# Nanobody mutations against a Vibrio breoganii regulator

A helical tryptophan is the landmark of this site on a helix-turn-helix transcriptional regulator from Vibrio breoganii. All structures and effects described here come from computational prediction, with no binding measured.

Target sequence: MYVSIDTVAQQIDSSTPTIYRWIDNGTFISPIQFPGRTVRFDSNELDTYFEGLKEGRDVTELVRGIISARSSSTVDKG

Starting nanobody: QVQLVESGGGLVQVGGSLRLSCVVSGSVSDILSMGWYRQAPGKRREMVADILFGVLTDYAGSVKGRFTISRDNAKKTSYLQMNNVKPEDTGVYYCRLVSRGTYWGQGTQVTVSS

The predicted pose of the binder on its target:
């Protein structure tokens, strides 16, 4: 399921500018780019991120690992 | 430079109470999370209580109803109130801060004796 940054901001009781600052810091996962200047978050990736934080994983490594899995997985058309 | 200073650890009898404090010093911005973790001998470090995104409070199941996390944003301090302690609460307790990185304190020993 894909959710907007506004939805994520409501779920965590934060603001869109705050989430963008965390993304810029490398402490929150970046959204996926969609056509038409639209960005969305994968709810499965958000779940992995929240679980990793609660487990005490290093936040920068956690974010990097989630982003890396996007390119190393077989989610393309082939 | 960010530094976390824990205090309040020590010996406590079963059924007793202990209050841990963690003060953040140095320049810190964009705090995402403050929380408490613990590690018993031979076990992995586990979450005890965490305040995520400033508002979402979560507890390990084994401490719900007994431990309370709180914070004082003005003092950049996190507290863990430990009530009705049990032998399985014995371990090293670590303060964790997530801001522009993940920061840990040195840890404070809590020992529950019968």
């Amino acid at each position: 399921m894909y959710v907007s940054i506004d939805t994520v901001a409501q779920q965590i009781d934060s603001s869109t500018p705050t989430i963008y600052r965390w993304i810029d810091n490398g402490t929150f996962i970046s959204p996926i780019q969609f056509p038409g200047r639209t960005v969305r978050f994968d709810s499965n990736e958000l779940d992995t991120y929240f679980e990793g934080l609660k487990e005490g994983r290093d936040v920068t490594e956690l974010v990097r690992g989630i982003i890396s899995a996007r390119s190393s997985s077989t989610v393309d058309k082939g | 430079q960010v530094q976390l200073v824990e205090s309040g650890g020590g010996l406590v009898q079963v059924g007793g109470s202990l209050r841990l404090s963690c003060v953040v010093s140095g320049s810190v911005s964009d705090i995402l999370s403050m929380g408490w973790y613990r590690q018993a001998p031979g076990k992995r470090r586990e979450m005890v209580a965490d305040i995520l995104f400033g508002v979402l409070t979560d507890y390990a199941g084994s401490v719900k109803g007994r431990f309370t996390i709180s914070r004082d944003n003005a003092k950049k301090t996190s507290y863990l109130q430990m009530n009705n302690v049990k032998p399985e609460d014995t371990g090293v307790y670590y303060c964790r801060l997530v801001s522009r990185g993940t920061y840990w304190g040195q840890g404070t020993q809590v020992t529950v004796s019968s």

Numbering is sequential along each chain rather than following an antibody scheme. Each candidate is built on and compared with the template, the best design so far. Mutations are always in the binder.

## 1. Position 102

With aspartate in place of Thr102, predicted affinity drops sharply. This CDR3 threonine rests against the target's Asp58 and hydrogen-bonds to its Val59 backbone. A carboxylate probably repels that aspartate, although the candidate has no reliable pose to confirm it.

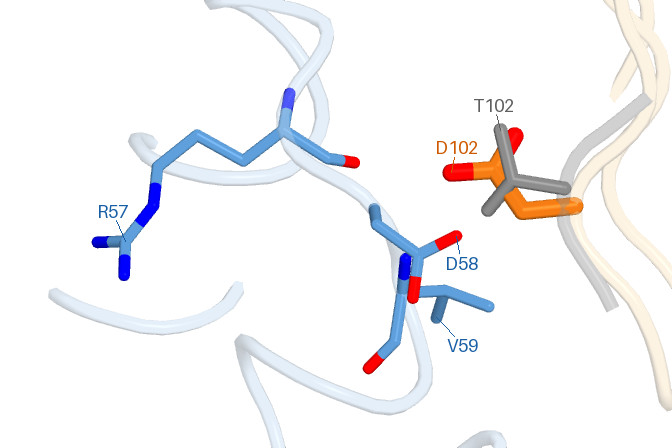
Aspartate at 102, overlaid on the template's pose near target Arg57, Asp58 and Val59, with the old side chain gray, the new one orange and the target blue. Dashes in these pictures mark polar contacts in a single prediction; the discussion ignores those that don't recur across predictions.

## 2. Position 32

Tyrosine in place of Leu32 is expected to lower affinity greatly. The CDR1 leucine lies against the target's Trp22 and Thr27. A rigid ring may be too bulky there, and the model cannot place the candidate with confidence.

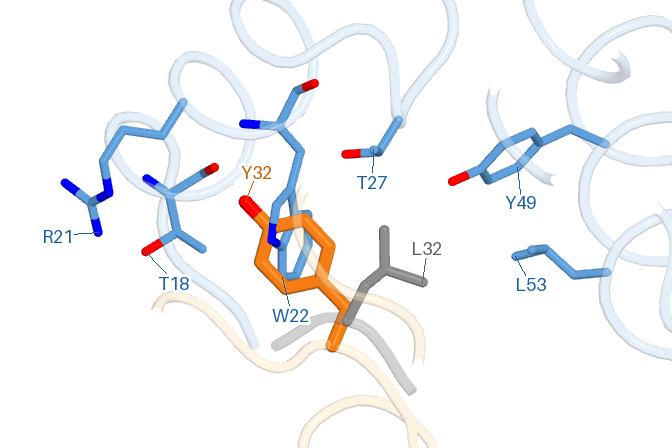
Tyrosine at 32, overlaid on the template's pose near target Trp22 and Thr27.

## 3. Positions 30 and 96

Versus the template, tryptophan in place of Asp30 with tyrosine in place of Arg96 is predicted to bind far worse. In CDR1, Asp30 makes a salt bridge to the target's Arg21, a hydrogen bond to Asn25 and a backbone hydrogen bond with Trp22. In CDR3, Arg96 hydrogen-bonds to the target's Leu53 backbone. The pose becomes uncertain, and either substitution could be responsible.

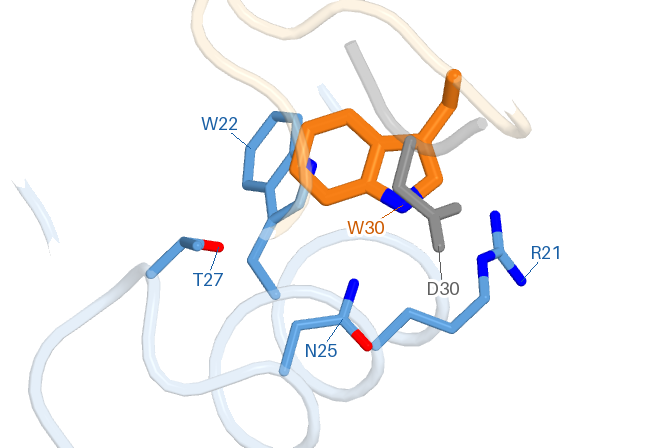
Tryptophan at 30, overlaid on the template's pose near target Arg21, Trp22 and Asn25.

## 4. Positions 55 and 96

Lysine in place of Val55 and glutamate in place of Arg96 send predicted affinity steeply down. Val55, in CDR2, touches the target's Asp13, which lysine might complement. Glutamate, however, cannot donate arginine's hydrogen bond to the target backbone. No dependable pose emerges, and the effects cannot be separated.

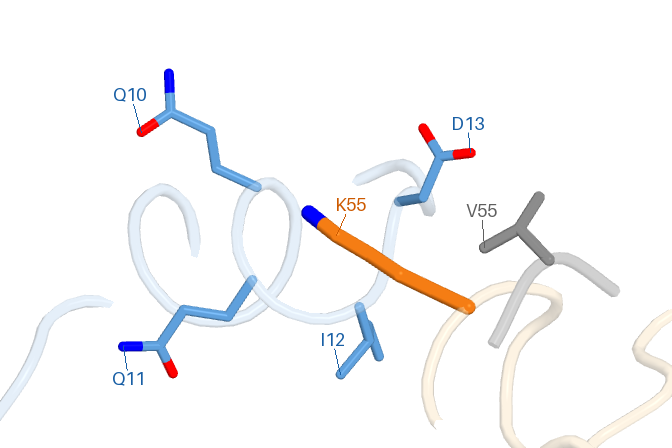
Lysine at 55 with target Gln11, Ile12 and Asp13.

## 5. Positions 52 and 96

Isoleucine in place of Leu52, with glycine in place of Arg96, is expected to weaken binding severely. Leu52, in CDR2, leans on the target's Lys54. Isoleucine is a modest change, whereas glycine removes the whole arginine side chain. That makes position 96 the likelier cause, though the pairing cannot prove it.

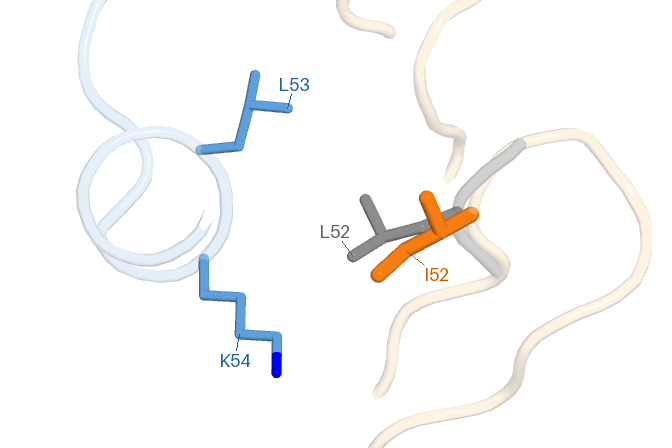
Isoleucine at 52, overlaid on the template's pose near target Leu53 and Lys54.

## 6. Positions 32 and 101

Against the template, phenylalanine in place of Leu32 plus serine in place of Gly101 is predicted to bind much more weakly. A ring may again crowd the target's Trp22. Gly101, in CDR3, only grazes target Thr27, Val59 and Thr60, but it could matter for loop shape.

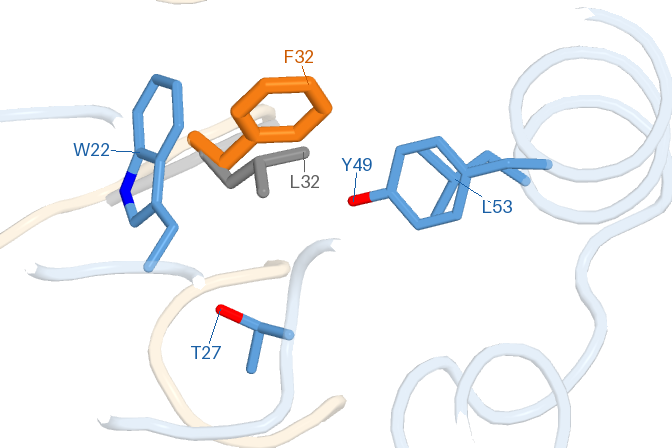
Phenylalanine at 32, overlaid on the template's pose near target Trp22, Thr27 and Tyr49.

## 7. Position 32

With glycine in place of Leu32, computed affinity plunges. No side chain remains to cover the target's Trp22 and Thr27, and the pose is unresolved. Taken with the tyrosine result, this suggests a space that needs filling but has limited room.

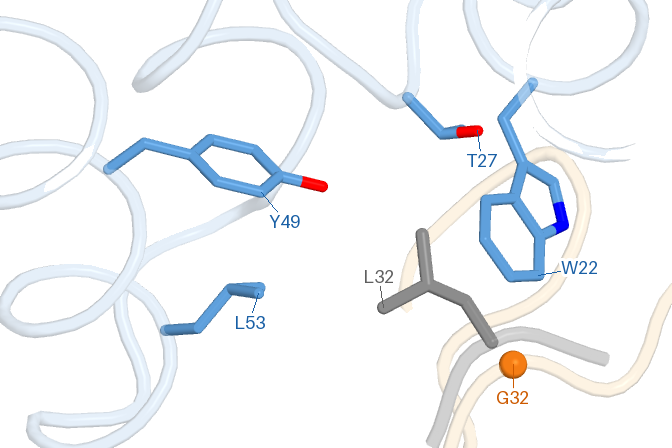
Glycine at 32, overlaid on the template's pose near target Trp22 and Thr27.

## 8. Position 30

Glycine in place of Asp30 is expected to reduce affinity drastically. It removes the carboxylate that pairs with the target's Arg21, and no convincing pose remains. This lone mutation points to aspartate as a polar anchor, although added loop flexibility could contribute.

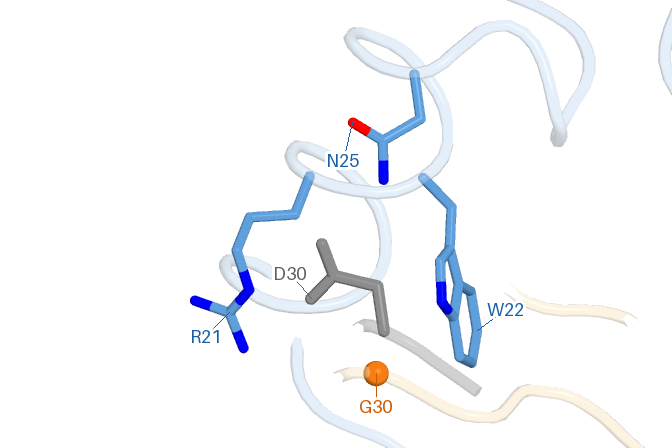
Glycine at 30, overlaid on the template's pose near target Arg21, Trp22 and Asn25.

## 9. Position 53

Compared with the template, leucine in place of Phe53 is predicted to bind far less well. The CDR2 ring nestles among the target's Ile12, Trp22, Phe28 and Phe50. Leucine is hydrophobic too, but probably lacks the reach and flat face this aromatic pocket needs.

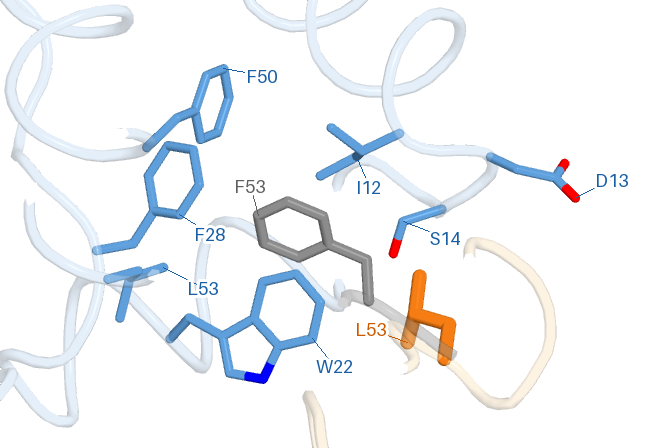
Leucine at 53, overlaid on the template's pose near target Ile12, Trp22, Phe28 and Phe50.

## 10. Positions 32 and 102

Phenylalanine in place of Leu32 and serine in place of Thr102 bring a large fall in predicted affinity. Serine keeps a hydroxyl but loses a methyl beside the target's Asp58. The ring near target Trp22 may be enough to explain the fall, so serine's own effect is unknown.

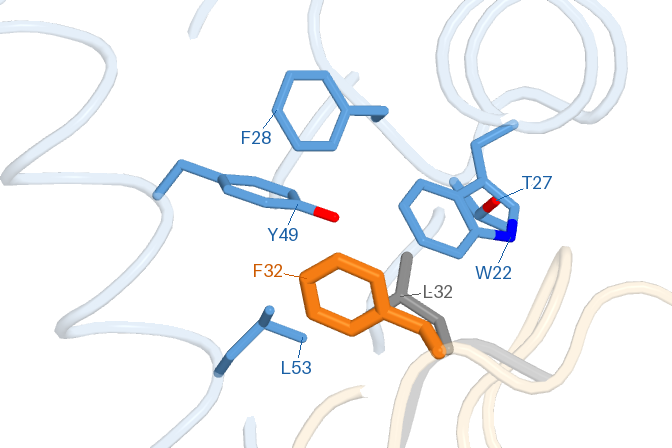
Phenylalanine at 32, overlaid on the template's pose near target Trp22, Thr27 and Phe28.

## 11. Positions 32 and 96

Valine in place of Leu32, with phenylalanine in place of Arg96, is expected to lower affinity steeply. Valine may fall short of the target's Trp22, and a phenyl ring cannot hydrogen-bond to its Leu53 backbone as arginine does. Either could account for the unsettled pose.

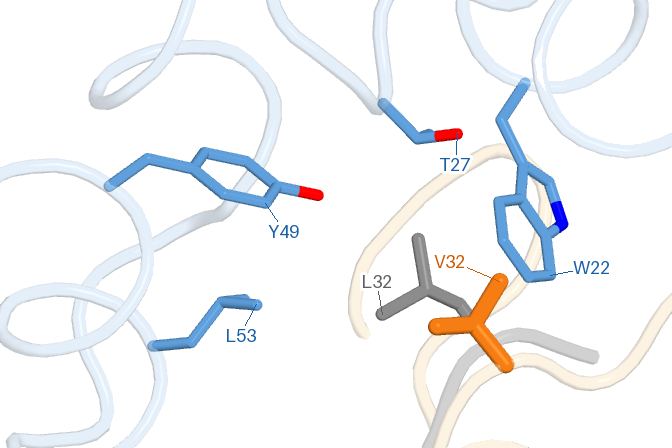
Valine at 32, overlaid on the template's pose near target Trp22 and Thr27.

## 12. Positions 32 and 52

Versus the template, arginine in place of Leu32 with aspartate in place of Leu52 is predicted to bind worse. Both put charge where leucine makes nonpolar contact, near the target's Trp22 and Lys54 respectively. Aspartate could pair with that lysine, but no trustworthy pose supports the idea.

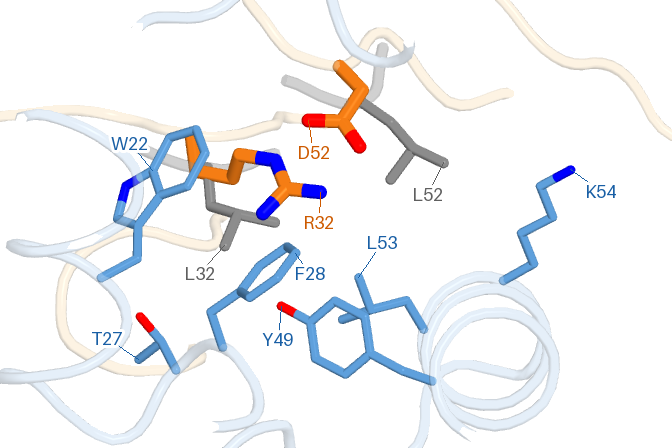
Arginine at 32 and aspartate at 52, overlaid on the template's pose near target Trp22, Thr27 and Lys54.

## 13. Position 58

With glutamine in place of the binder's Asp58, predicted affinity goes down. This CDR2 aspartate forms a salt bridge with the target's Lys54. A neutral amide cannot supply that charge pairing, which plausibly explains the loss.

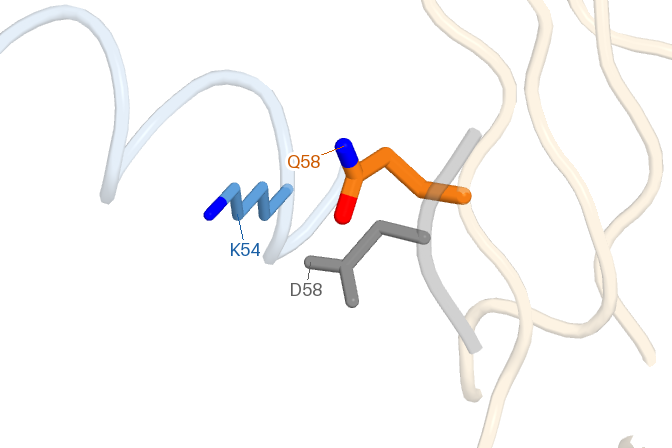
Glutamine at binder position 58 with target Lys54.

## 14. Position 99

Asparagine in place of Ser99 is expected to lower affinity. This CDR3 serine merely brushes the target's Thr27, so the contacts do not explain the result.

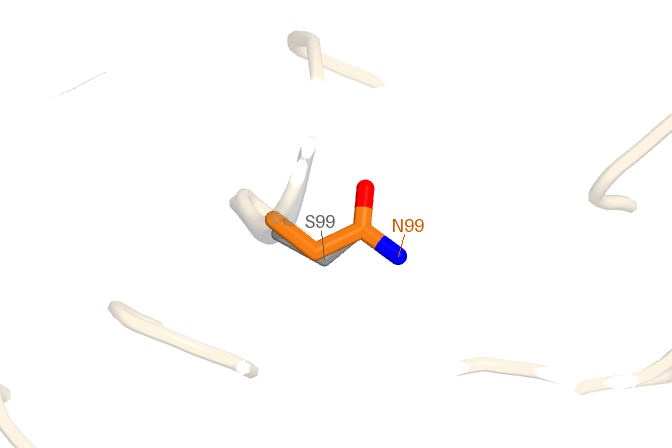
Asparagine at 99, with no target residue close enough to be drawn.

## 15. Position 101

Relative to the template, serine in place of Gly101 is predicted to bind far worse. Serine alone is thus enough for a loss like that of candidate 6. Glycine's faint contacts hardly account for it, so CDR3 may need a backbone shape that glycine adopts most easily.

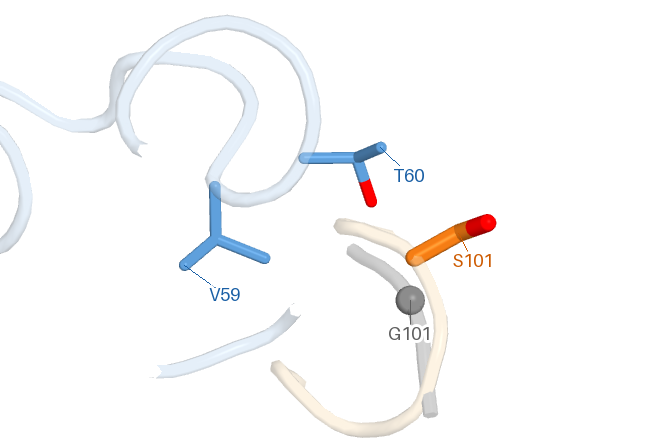
Serine at 101 with target Val59 and Thr60.

## 16. Positions 98 and 102

With isoleucine in place of Val98 and glutamine in place of Thr102, predicted affinity rises. Isoleucine keeps valine's contact with the target's Val59 and also reaches Thr27. Glutamine retains the hydrogen bond to the Val59 backbone, adds one to the Arg57 backbone, and lies against target Asp58 and Val59. Its long, neutral side chain seems to suit this acidic stretch better than aspartate does.

Elsewhere, the binder's Asp30 now also nestles against target Arg21, while its Leu52 loses contact with target Lys54. Neither mutation can be credited alone, and both enter the new template.

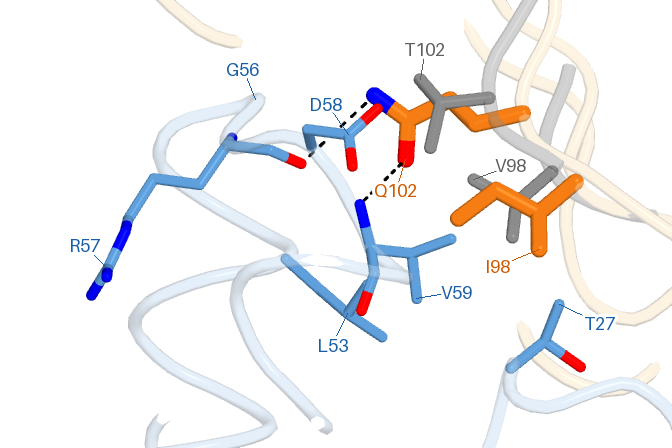
Isoleucine at 98 and glutamine at 102 with target Thr27, Arg57, Asp58 and Val59.

## 17. Position 55

Threonine in place of Val55 is expected to raise affinity. Valine simply touches the target's Asp13, whereas the similarly shaped threonine hydrogen-bonds to it, a likely source of the gain. The binder's Phe53 also picks up target Tyr49, while its Arg100 loses contact with target Asn25. This mutation is carried forward.

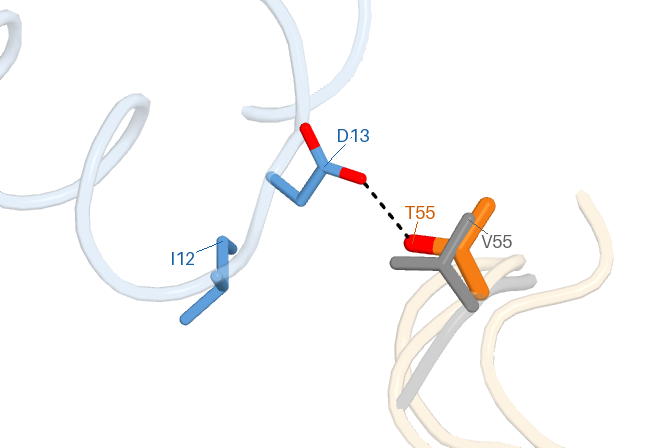
Threonine at 55 with target Ile12 and Asp13.

## The resulting design

Candidate 17 is the best overall, combining Thr55, Ile98 and Gln102. It is predicted to bind far better than the starting nanobody, though the modelled interface is only moderately confident.

Final sequence: QVQLVESGGGLVQVGGSLRLSCVVSGSVSDILSMGWYRQAPGKRREMVADILFGTLTDYAGSVKGRFTISRDNAKKTSYLQMNNVKPEDTGVYYCRLISRGQYWGQGTQVTVSS

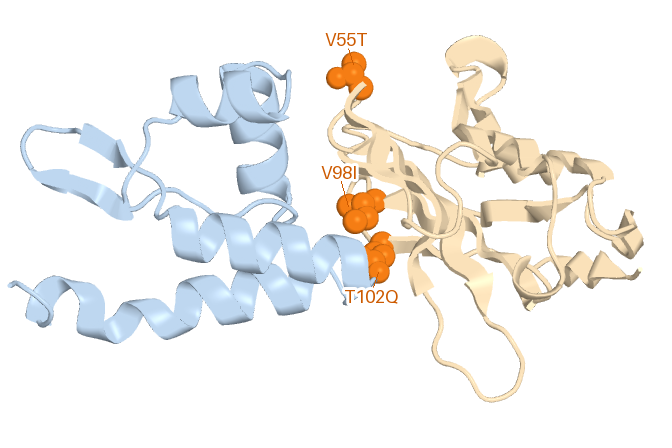
The whole final complex, with the target pale blue, the binder pale orange and side chains that differ from the start as orange spheres.

## What the target wants

Around the target's Trp22, the predictions favor phenylalanine at binder position 53 and leucine at 32. On the polar rim they favor aspartates at binder positions 30 and 58, facing target Arg21 and Lys54, and a small hydrogen-bond donor, threonine, at 55 facing target Asp13.

Along the target's Gly56 to Val59, they favor Gln102 bonding to the backbone, paired with the hydrophobic Ile98. The binder's framework Tyr37 bonds to the backbone of target Leu53 and Lys54, and its Leu56 covers target Ile12, but neither is varied here. Arg96 is worth keeping, though every loss involving it includes a second mutation.

The predictions argue against a ring or glycine at 32, leucine at 53, removing either anchoring aspartate, and negative charge at 102. They also favor retaining Ser99 and Gly101, despite how little these touch the target.